Student: The target is a thioredoxin family protein from Bacteroidota: MQKLFFVLFLSFSSVCMHSQGSLEWHTNLTQAAQISMEQKKPLLMFFTGSDWCGWCIRLQKEVFKTDSFYTWANENVILVELDYPRRTPQDEKIKAQNEQIQQMFQIRGYPTVWFVNPEKTPQDKINLSGLGSIGYEAGGSEKWIESANAIIKKVK

The starting design is a 66-residue minibinder: GESDERIQVFLLDADEFLRLKAELFRRAGAKSPEEQERVTRQFLNAYFRFQQQFFRFLRRFRRRRQ

Computed backbone of the complex, before any changes:
């Protein structure tokens, strides 16, 4: 009994630690879309400039790097980073992917966050349906999350 | 109205898009980075507009169902 209780305690602790390990920001949109469809969670598409965008850094600090966002995001969305660096080298396939999506979503400013439902077509292509977008919002992570929920939870 | 329209796009596979860009550059004689960016932007704008007309057609078709 004591040895079995010890084993169960250690296993539970390991699971909890893995659950708190990290938020996964995908850079491959096709893979993220597959996970989104499998888990039935919309994409959160973060359009950013990692080496030049000051307002993007503020959004990350004030929202994306908070405990409340960590908990909310793990339950509600699949996170995708769409980066547009000016001085940092980028993988050619990721660059081409991001170029396409920036133009198709008509991105005019940074940060922009799009909430998107992917679905697979009969031709094994991916259709992306935009649910709505948010930029930077002051007032902290809880306020930003309320705006995000208003977008993703109105789709019923 | 326009407020009822959502962005809907078909995602191009990255390898397919890279091959398409190479063909576009060849046909346009686009050799400089600036010309290649212009040709790419023109294609993506046309592709986006074509897709939006397709989705508008589907929405009208769905509404006419009943």
């Amino acid at each position: 009994m004591q040895k079995l209780f010890f084993v169960l305690f250690l296993s539970f602790s390991s699971v909890c630690m893995h659950s708190q390990g990290s938020l996964e920001w995908h850079t491959n949109l096709t893979q993220a879309a597959q996970i989104s469809m499998e888990q039935k969670k919309p994409l959160l598409m973060f359009f950013t400039g990692s080496d030049w965008c000051g307002w993007c850094i503020r959004l990350q600090k004030e929202v994306f790097k908070t405990d409340s966002f960590y908990t909310w995001a793990n339950e509600n969305v699949i996170l995708v980073e769409l980066d547009y660096p000016r001085r940092t080298p980028q993988d050619e396939k990721i660059k081409a992917q991001n170029e396409q999506i920036q133009q198709m979503f008509q991105i005019r400013g940074y940060p922009t966050v799009w909430f998107v439902n992917p679905e697979k077509t009969p031709q094994d292509k991916i259709n992306l349906s935009g649910l709505g977008s948010i930029g930077y919002e002051a007032g902290g992570s809880e306020k930003w999350i309320e705006s995000a929920n208003a977008i993703i939870k109105k789709v019923k | 109205g326009e407020s009822d329209e959502r962005i809907q796009v078909f995602l191009l596979d990255a390898d397919e898009f890279l091959r398409l860009k190479a063909e576009l550059f060849r046909r346009a004689g686009a050799k400089s980075p600036e010309e290649q960016e212009r040709v790419t932007r023109q294609f993506l704008n046309a592709y986006f507009r074509f897709q939006q007309q397709f989705f508008r057609f589907l929405r009208r078709f769905r509404r006419r169902r009943q």

Where do they meet?

Tutor: The binder's short strand, residues 8 to 10, pairs with the target's strand around L128, and flanking loops add backbone hydrogen bonds to I126 and G130. Binder residues 7, 9 and 11 cover hydrophobic side chains including L29, I101, M104, F105 and W114. The binder's two helices rest against the target helix running from E92 to F105. L29, T30 and all residues numbered above 66 are the target's, and the others we discuss are the binder's. Every structure and effect on binding here is a model's presumably reasonable guess, not a measurement.

Student: With this design as the parent, what does L44S/F48P/Q51L do?

Tutor: In the second helix, L44 packs against Q100 and Q103, F48 against M104 and Q106, and Q51 grazes M104. The design is predicted to weaken binding greatly, and has no reliable pose. Serine offers little packing surface and proline disrupts helices, so either could contribute.

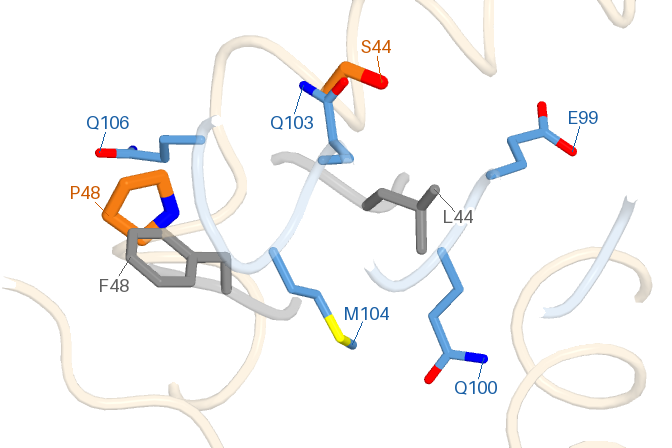
L44S and F48P on the parent's pose near target Q100, Q103, M104 and Q106, with old side chains gray, new ones orange and target residues blue. These views use one predicted model apiece and draw its polar contacts as dashes; the discussion ignores those that don't recur across predictions.

Student: What about F10Q, in the strand?

Tutor: F10 lies against T121 and N127. Predicted binding is improved, and this becomes the parent. Q10 packs on K125 and hydrogen-bonds to N127. These neighbors are polar, so an amide probably suits them better than an aromatic ring.

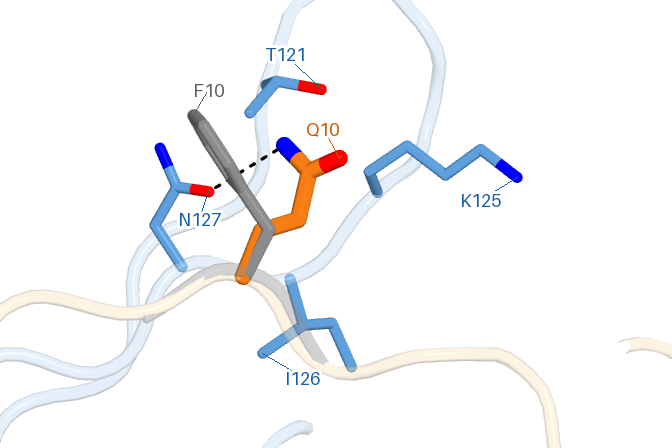
F10Q beside target T121, K125 and N127.

Student: And V9P/L44M?

Tutor: V9 contacts M104 and L128, and its backbone pairs with L128. L44 touches E99, Q100 and Q103. These mutations are expected to hurt badly, leaving the binder's placement uncertain. Proline lacks the backbone NH used in strand pairing, a plausible cause, though L44M may contribute.

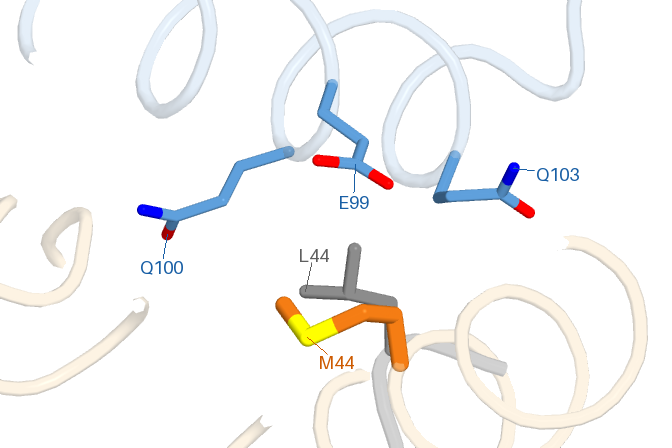
L44M near target E99, Q100 and Q103.

Student: How does L12Y/F17A fare?

Tutor: L12, in the loop after the strand, touches M104 and makes a backbone hydrogen bond to Q100. F17, in the first helix, covers A96 and Q100. The pair is predicted to diminish binding sharply, with no dependable pose. Alanine may leave a gap, or tyrosine may crowd the loop.

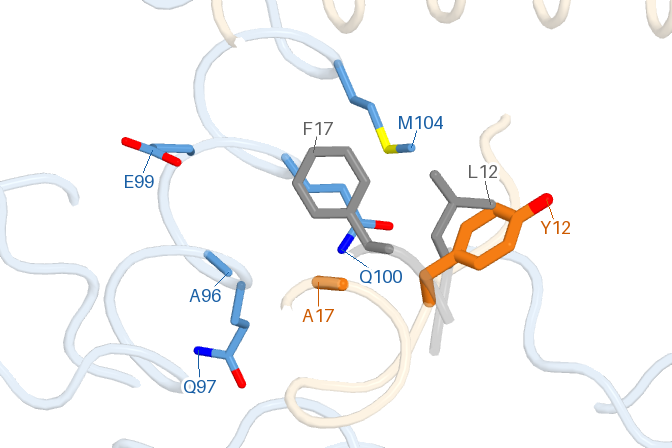
L12Y and F17A near target A96, Q100 and M104.

Student: What happens with I7L/L18M/Y47L?

Tutor: I7 sits on F105 and W114, with a backbone bond to G130. L18 lies along E92, K93 and A96, and Y47 meets M104. This design is predicted to strengthen binding, so all three mutations carry forward. Each new residue keeps the same partners, while L44 loses touch with E99. The hydrophobic shapes may fit better, but the contacts don't show which mutation matters.

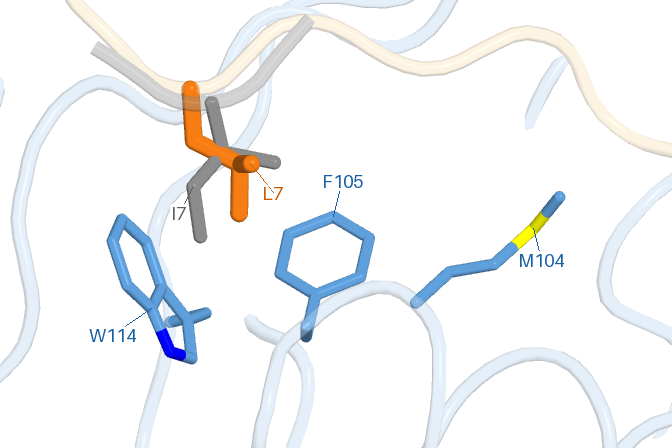
I7L against target F105 and W114.

Student: What does E16H/L44F/L47M bring?

Tutor: In this parent, E16 only brushes K125, L44 rests on Q100 and Q103, and L47 on M104. Predicted binding is much reduced. H16 has no stable partner, F44 trades Q100 for E99, M47 scarcely reaches M104, and T40 loses E99. The ring may shift the second helix, though the three effects can't be separated.

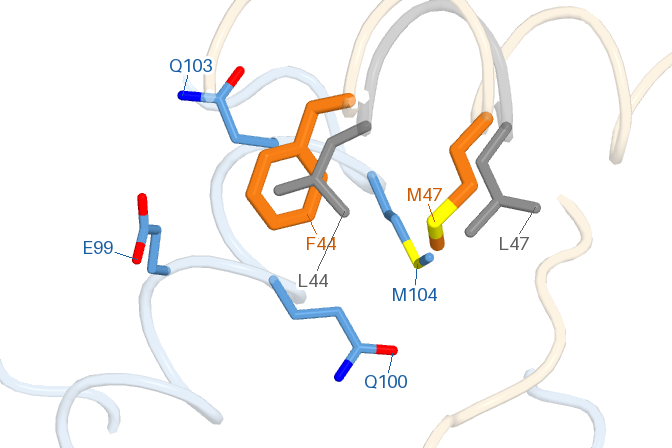
L44F and L47M near target E99, Q100, Q103 and M104.

Student: And V9I/Q10F/M18E?

Tutor: V9 packs on M104, F105 and L128, Q10 engages K125 and N127, and M18 covers E92, K93 and A96. A large drop in binding is predicted. I9 keeps its backbone bond but loses packing on L128. F10 returns to T121 and N127 without the hydrogen bond, although Q8 gains one to N127. E18 just grazes A96. Undoing F10Q probably costs something, and glutamate near E92 may be repelled.

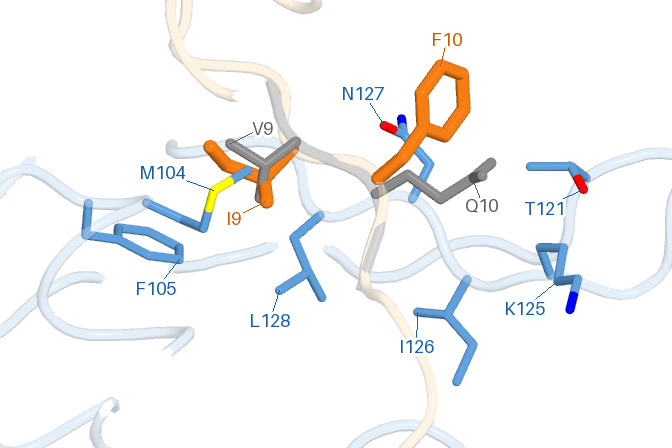
V9I and Q10F near target M104, F105, K125, N127 and L128.

Student: What about D15M alone?

Tutor: D15, in the first helix, forms a salt bridge with K93. The mutation is predicted to weaken binding severely, and no trustworthy pose emerges. Methionine cannot pair with lysine's charge, which suggests that this bridge helps anchor the helix.

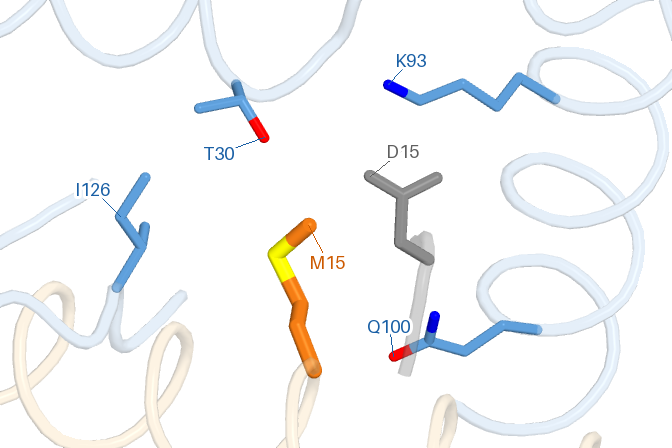
D15M on the parent's pose near target T30, K93, Q100 and I126.

Student: How does Q8I/L47A compare?

Tutor: Q8 packs on and hydrogen-bonds to S129, while L47 contacts M104. The design is expected to hurt binding. I8 leans on N127 instead, and V9 loses packing on L128. A47 hardly reaches M104, though Q51 now packs there. Both the lost hydrogen bond and the smaller side chain at 47 could matter.

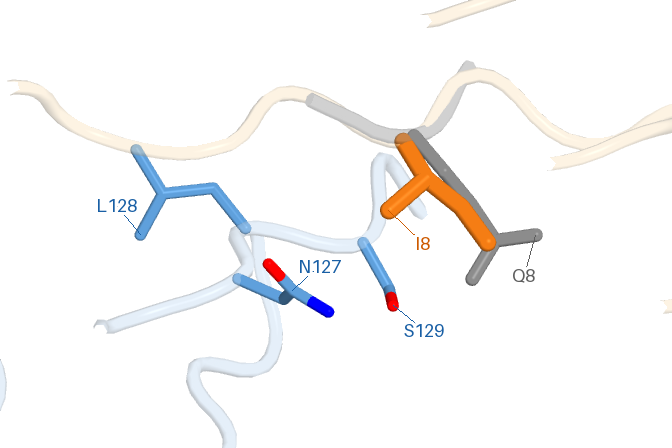
Q8I beside target N127, L128 and S129.

Student: And N45Y?

Tutor: N45, in the second helix, hydrogen-bonds to Q103. Predicted binding is essentially unchanged, so the parent stays. Y45 makes only glancing contact with Q103, suggesting that the hydrogen bond is worth little.

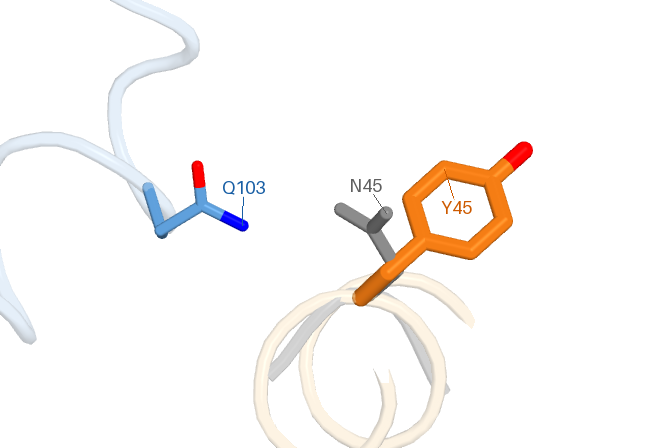
N45Y beside target Q103.

Student: What comes of Q8R/L44W?

Tutor: Q8 has its hydrogen bond to S129, and L44 sits against Q100 and Q103. This pair is predicted to diminish binding greatly. R8 still touches S129 but loses the bond. W44 keeps both partners and adds M104, yet T40 loses E99, as it does with F44. A bulky ring may push the helices apart despite making more contacts.

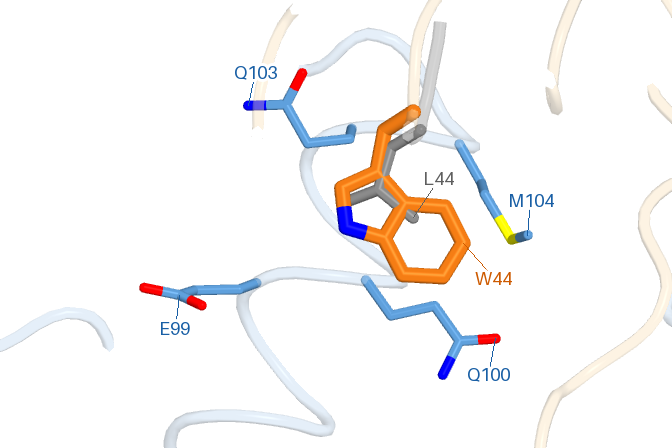
L44W near target E99, Q100, Q103 and M104.

Student: What does L7V do?

Tutor: L7 covers F105 and W114 from the loop before the strand. Predicted binding is reduced. V7 retains the backbone bond to G130 but packs on neither ring. Valine apparently fails to reach this aromatic patch, and the backbone bond doesn't make up for it.

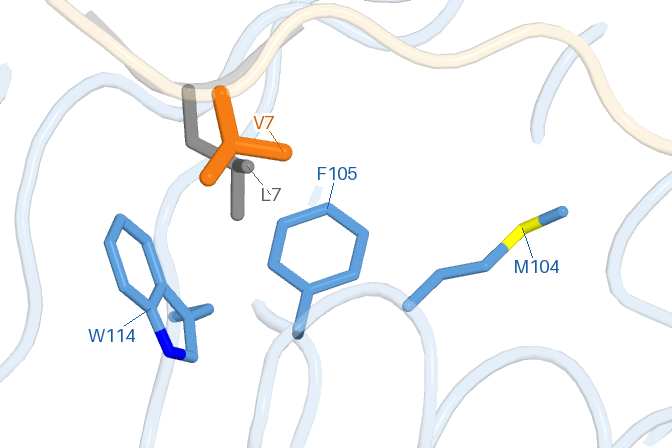
L7V near target F105 and W114.

Student: And N45Q?

Tutor: The parent's N45 has that hydrogen bond to Q103. No real change in binding is predicted, and the mutation is not kept. Q45 only skims Q103. Two different replacements now give up the bond without apparent cost.

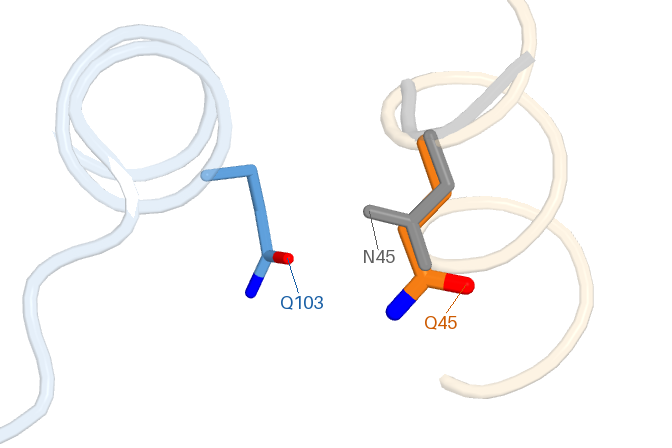
N45Q beside target Q103.

Student: How about R6P/L7P/V9I?

Tutor: R6 touches G130 and L131, L7 lies on F105 and W114, and V9 on M104, F105 and L128. Predicted binding is about the same, so the parent stands. P6 adds W114, while P7 and I9 preserve their contacts and backbone bonds. Proline can still accept a hydrogen bond through its carbonyl, and this loop may hold its ring against the aromatics. Gains and losses could also be cancelling.

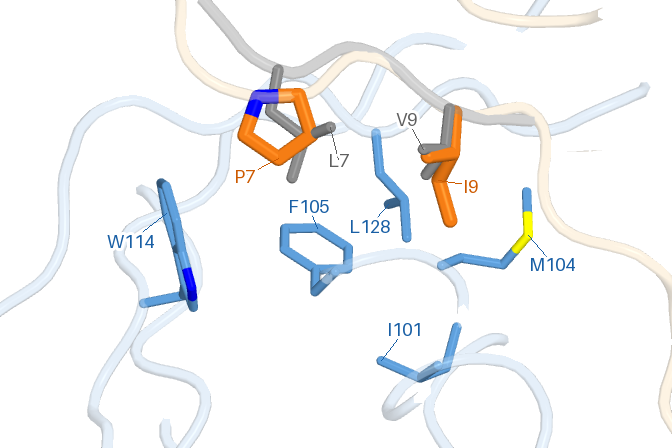
L7P and V9I near target M104, F105, W114 and L128.

Student: What happens with L7I/Q10S?

Tutor: L7 has the aromatic patch, and Q10 packs on K125 while bonding to N127. The design is predicted to weaken binding. I7 keeps the same contacts. S10 still bonds to N127 but no longer packs on K125. Glutamine's length may therefore matter as well as its polarity, although the return to isoleucine could share the cost.

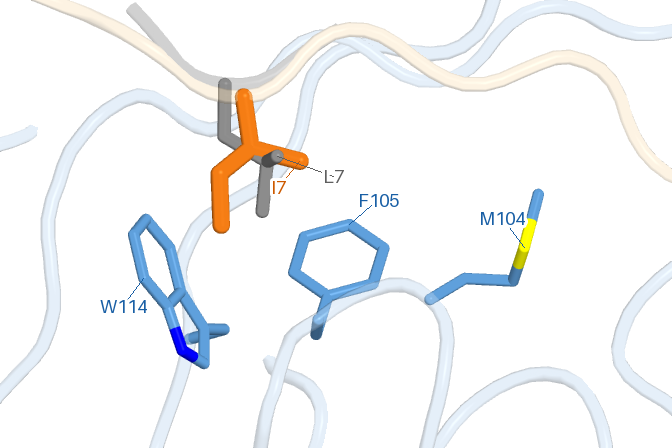
L7I against target F105 and W114.

Student: And L47E/Q51N?

Tutor: L47 packs on M104, and Q51 lightly touches it. These mutations are expected to hurt considerably. E47 and N51 keep similar contacts, while the hydrogen bond to N127 passes from Q10 to Q8. Placing a charge against hydrophobic M104 is a likely penalty, though it isn't tested alone.

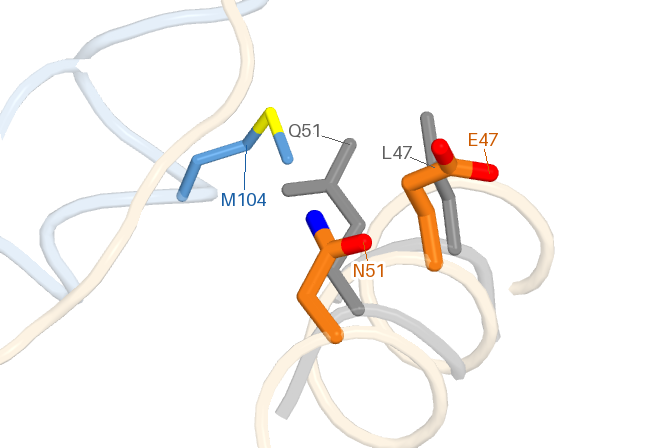
L47E and Q51N beside target M104.

Student: What does V9I/R65A do?

Tutor: V9 sits among M104, F105 and L128, whereas R65, near the binder's end, has no lasting target contact. The pair is predicted to boost binding and becomes the parent. I9 keeps all three partners and the backbone bond, and A65 stays clear of the target. The extra carbon may fill the pocket better. However, V9I also appears in designs with unchanged or much reduced predicted binding, and an indirect effect of R65A remains possible.

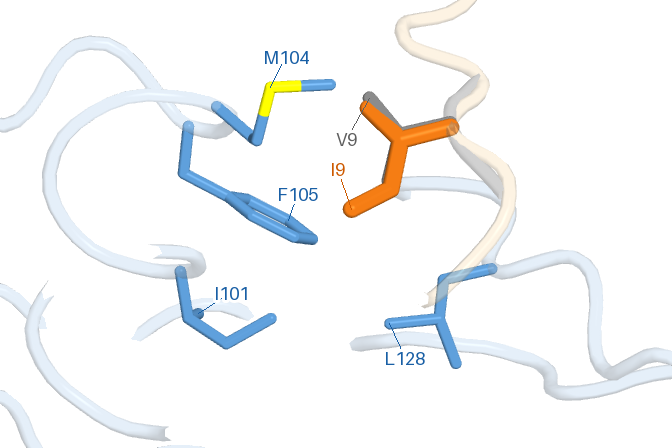
V9I among target I101, M104, F105 and L128.

Student: And L7M/L44R/L47G?

Tutor: L7 contacts F105, W114 and G130, L44 contacts Q100 and Q103, and L47 contacts M104. Predicted binding is drastically reduced, with no convincing pose. Glycine removes packing and tends to destabilize helices, while arginine brings bulk and charge to 44. The part played by M7 is unclear.

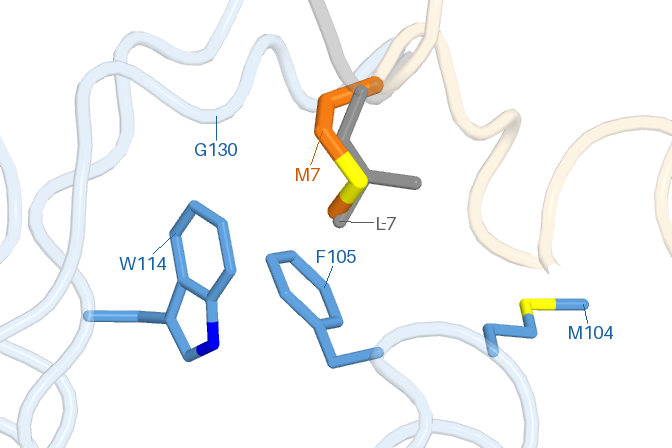
L7M near target M104, F105, W114 and G130.

Student: Which design is best overall?

Tutor: The one carrying I7L/V9I/F10Q/L18M/Y47L/R65A. Its predicted binding is greatly improved over the start, and its interface is modelled with confidence: GESDERLQIQLLDADEFMRLKAELFRRAGAKSPEEQERVTRQFLNALFRFQQQFFRFLRRFRRRAQ

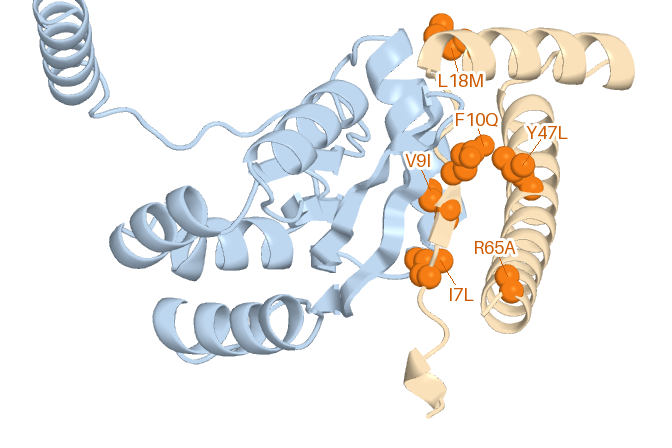
The final complex, with the target pale blue, the binder pale orange and side chains that differ from the start as orange spheres.

Student: What does this target want from a binder?

Tutor: The predictions favor a strand and flanking loops paired with the target's backbone at I126, L128 and G130, with hydrophobic side chains facing the nonpolar patch. Position 7 should reach F105 and W114, as leucine does, and 9 suits isoleucine or valine. L11 covers L29 and I101 but is never varied. The strand's other face favors polar residues, especially glutamine at 10 for K125 and N127, and probably at 8.

In the helices, the predictions favor aspartate at 15 opposite K93, with F17 and M18 over A96 and L44, L47 and F48 along Q100 to Q106. Position 45 tolerates both replacements tried.

They argue against valine at 7 and losing the charge at 15. Less certainly, since these mutations come in combinations, they disfavor proline at 9 or 48, alanine at 17, glutamate at 18, replacing leucine at 44, and tiny or charged residues at 47.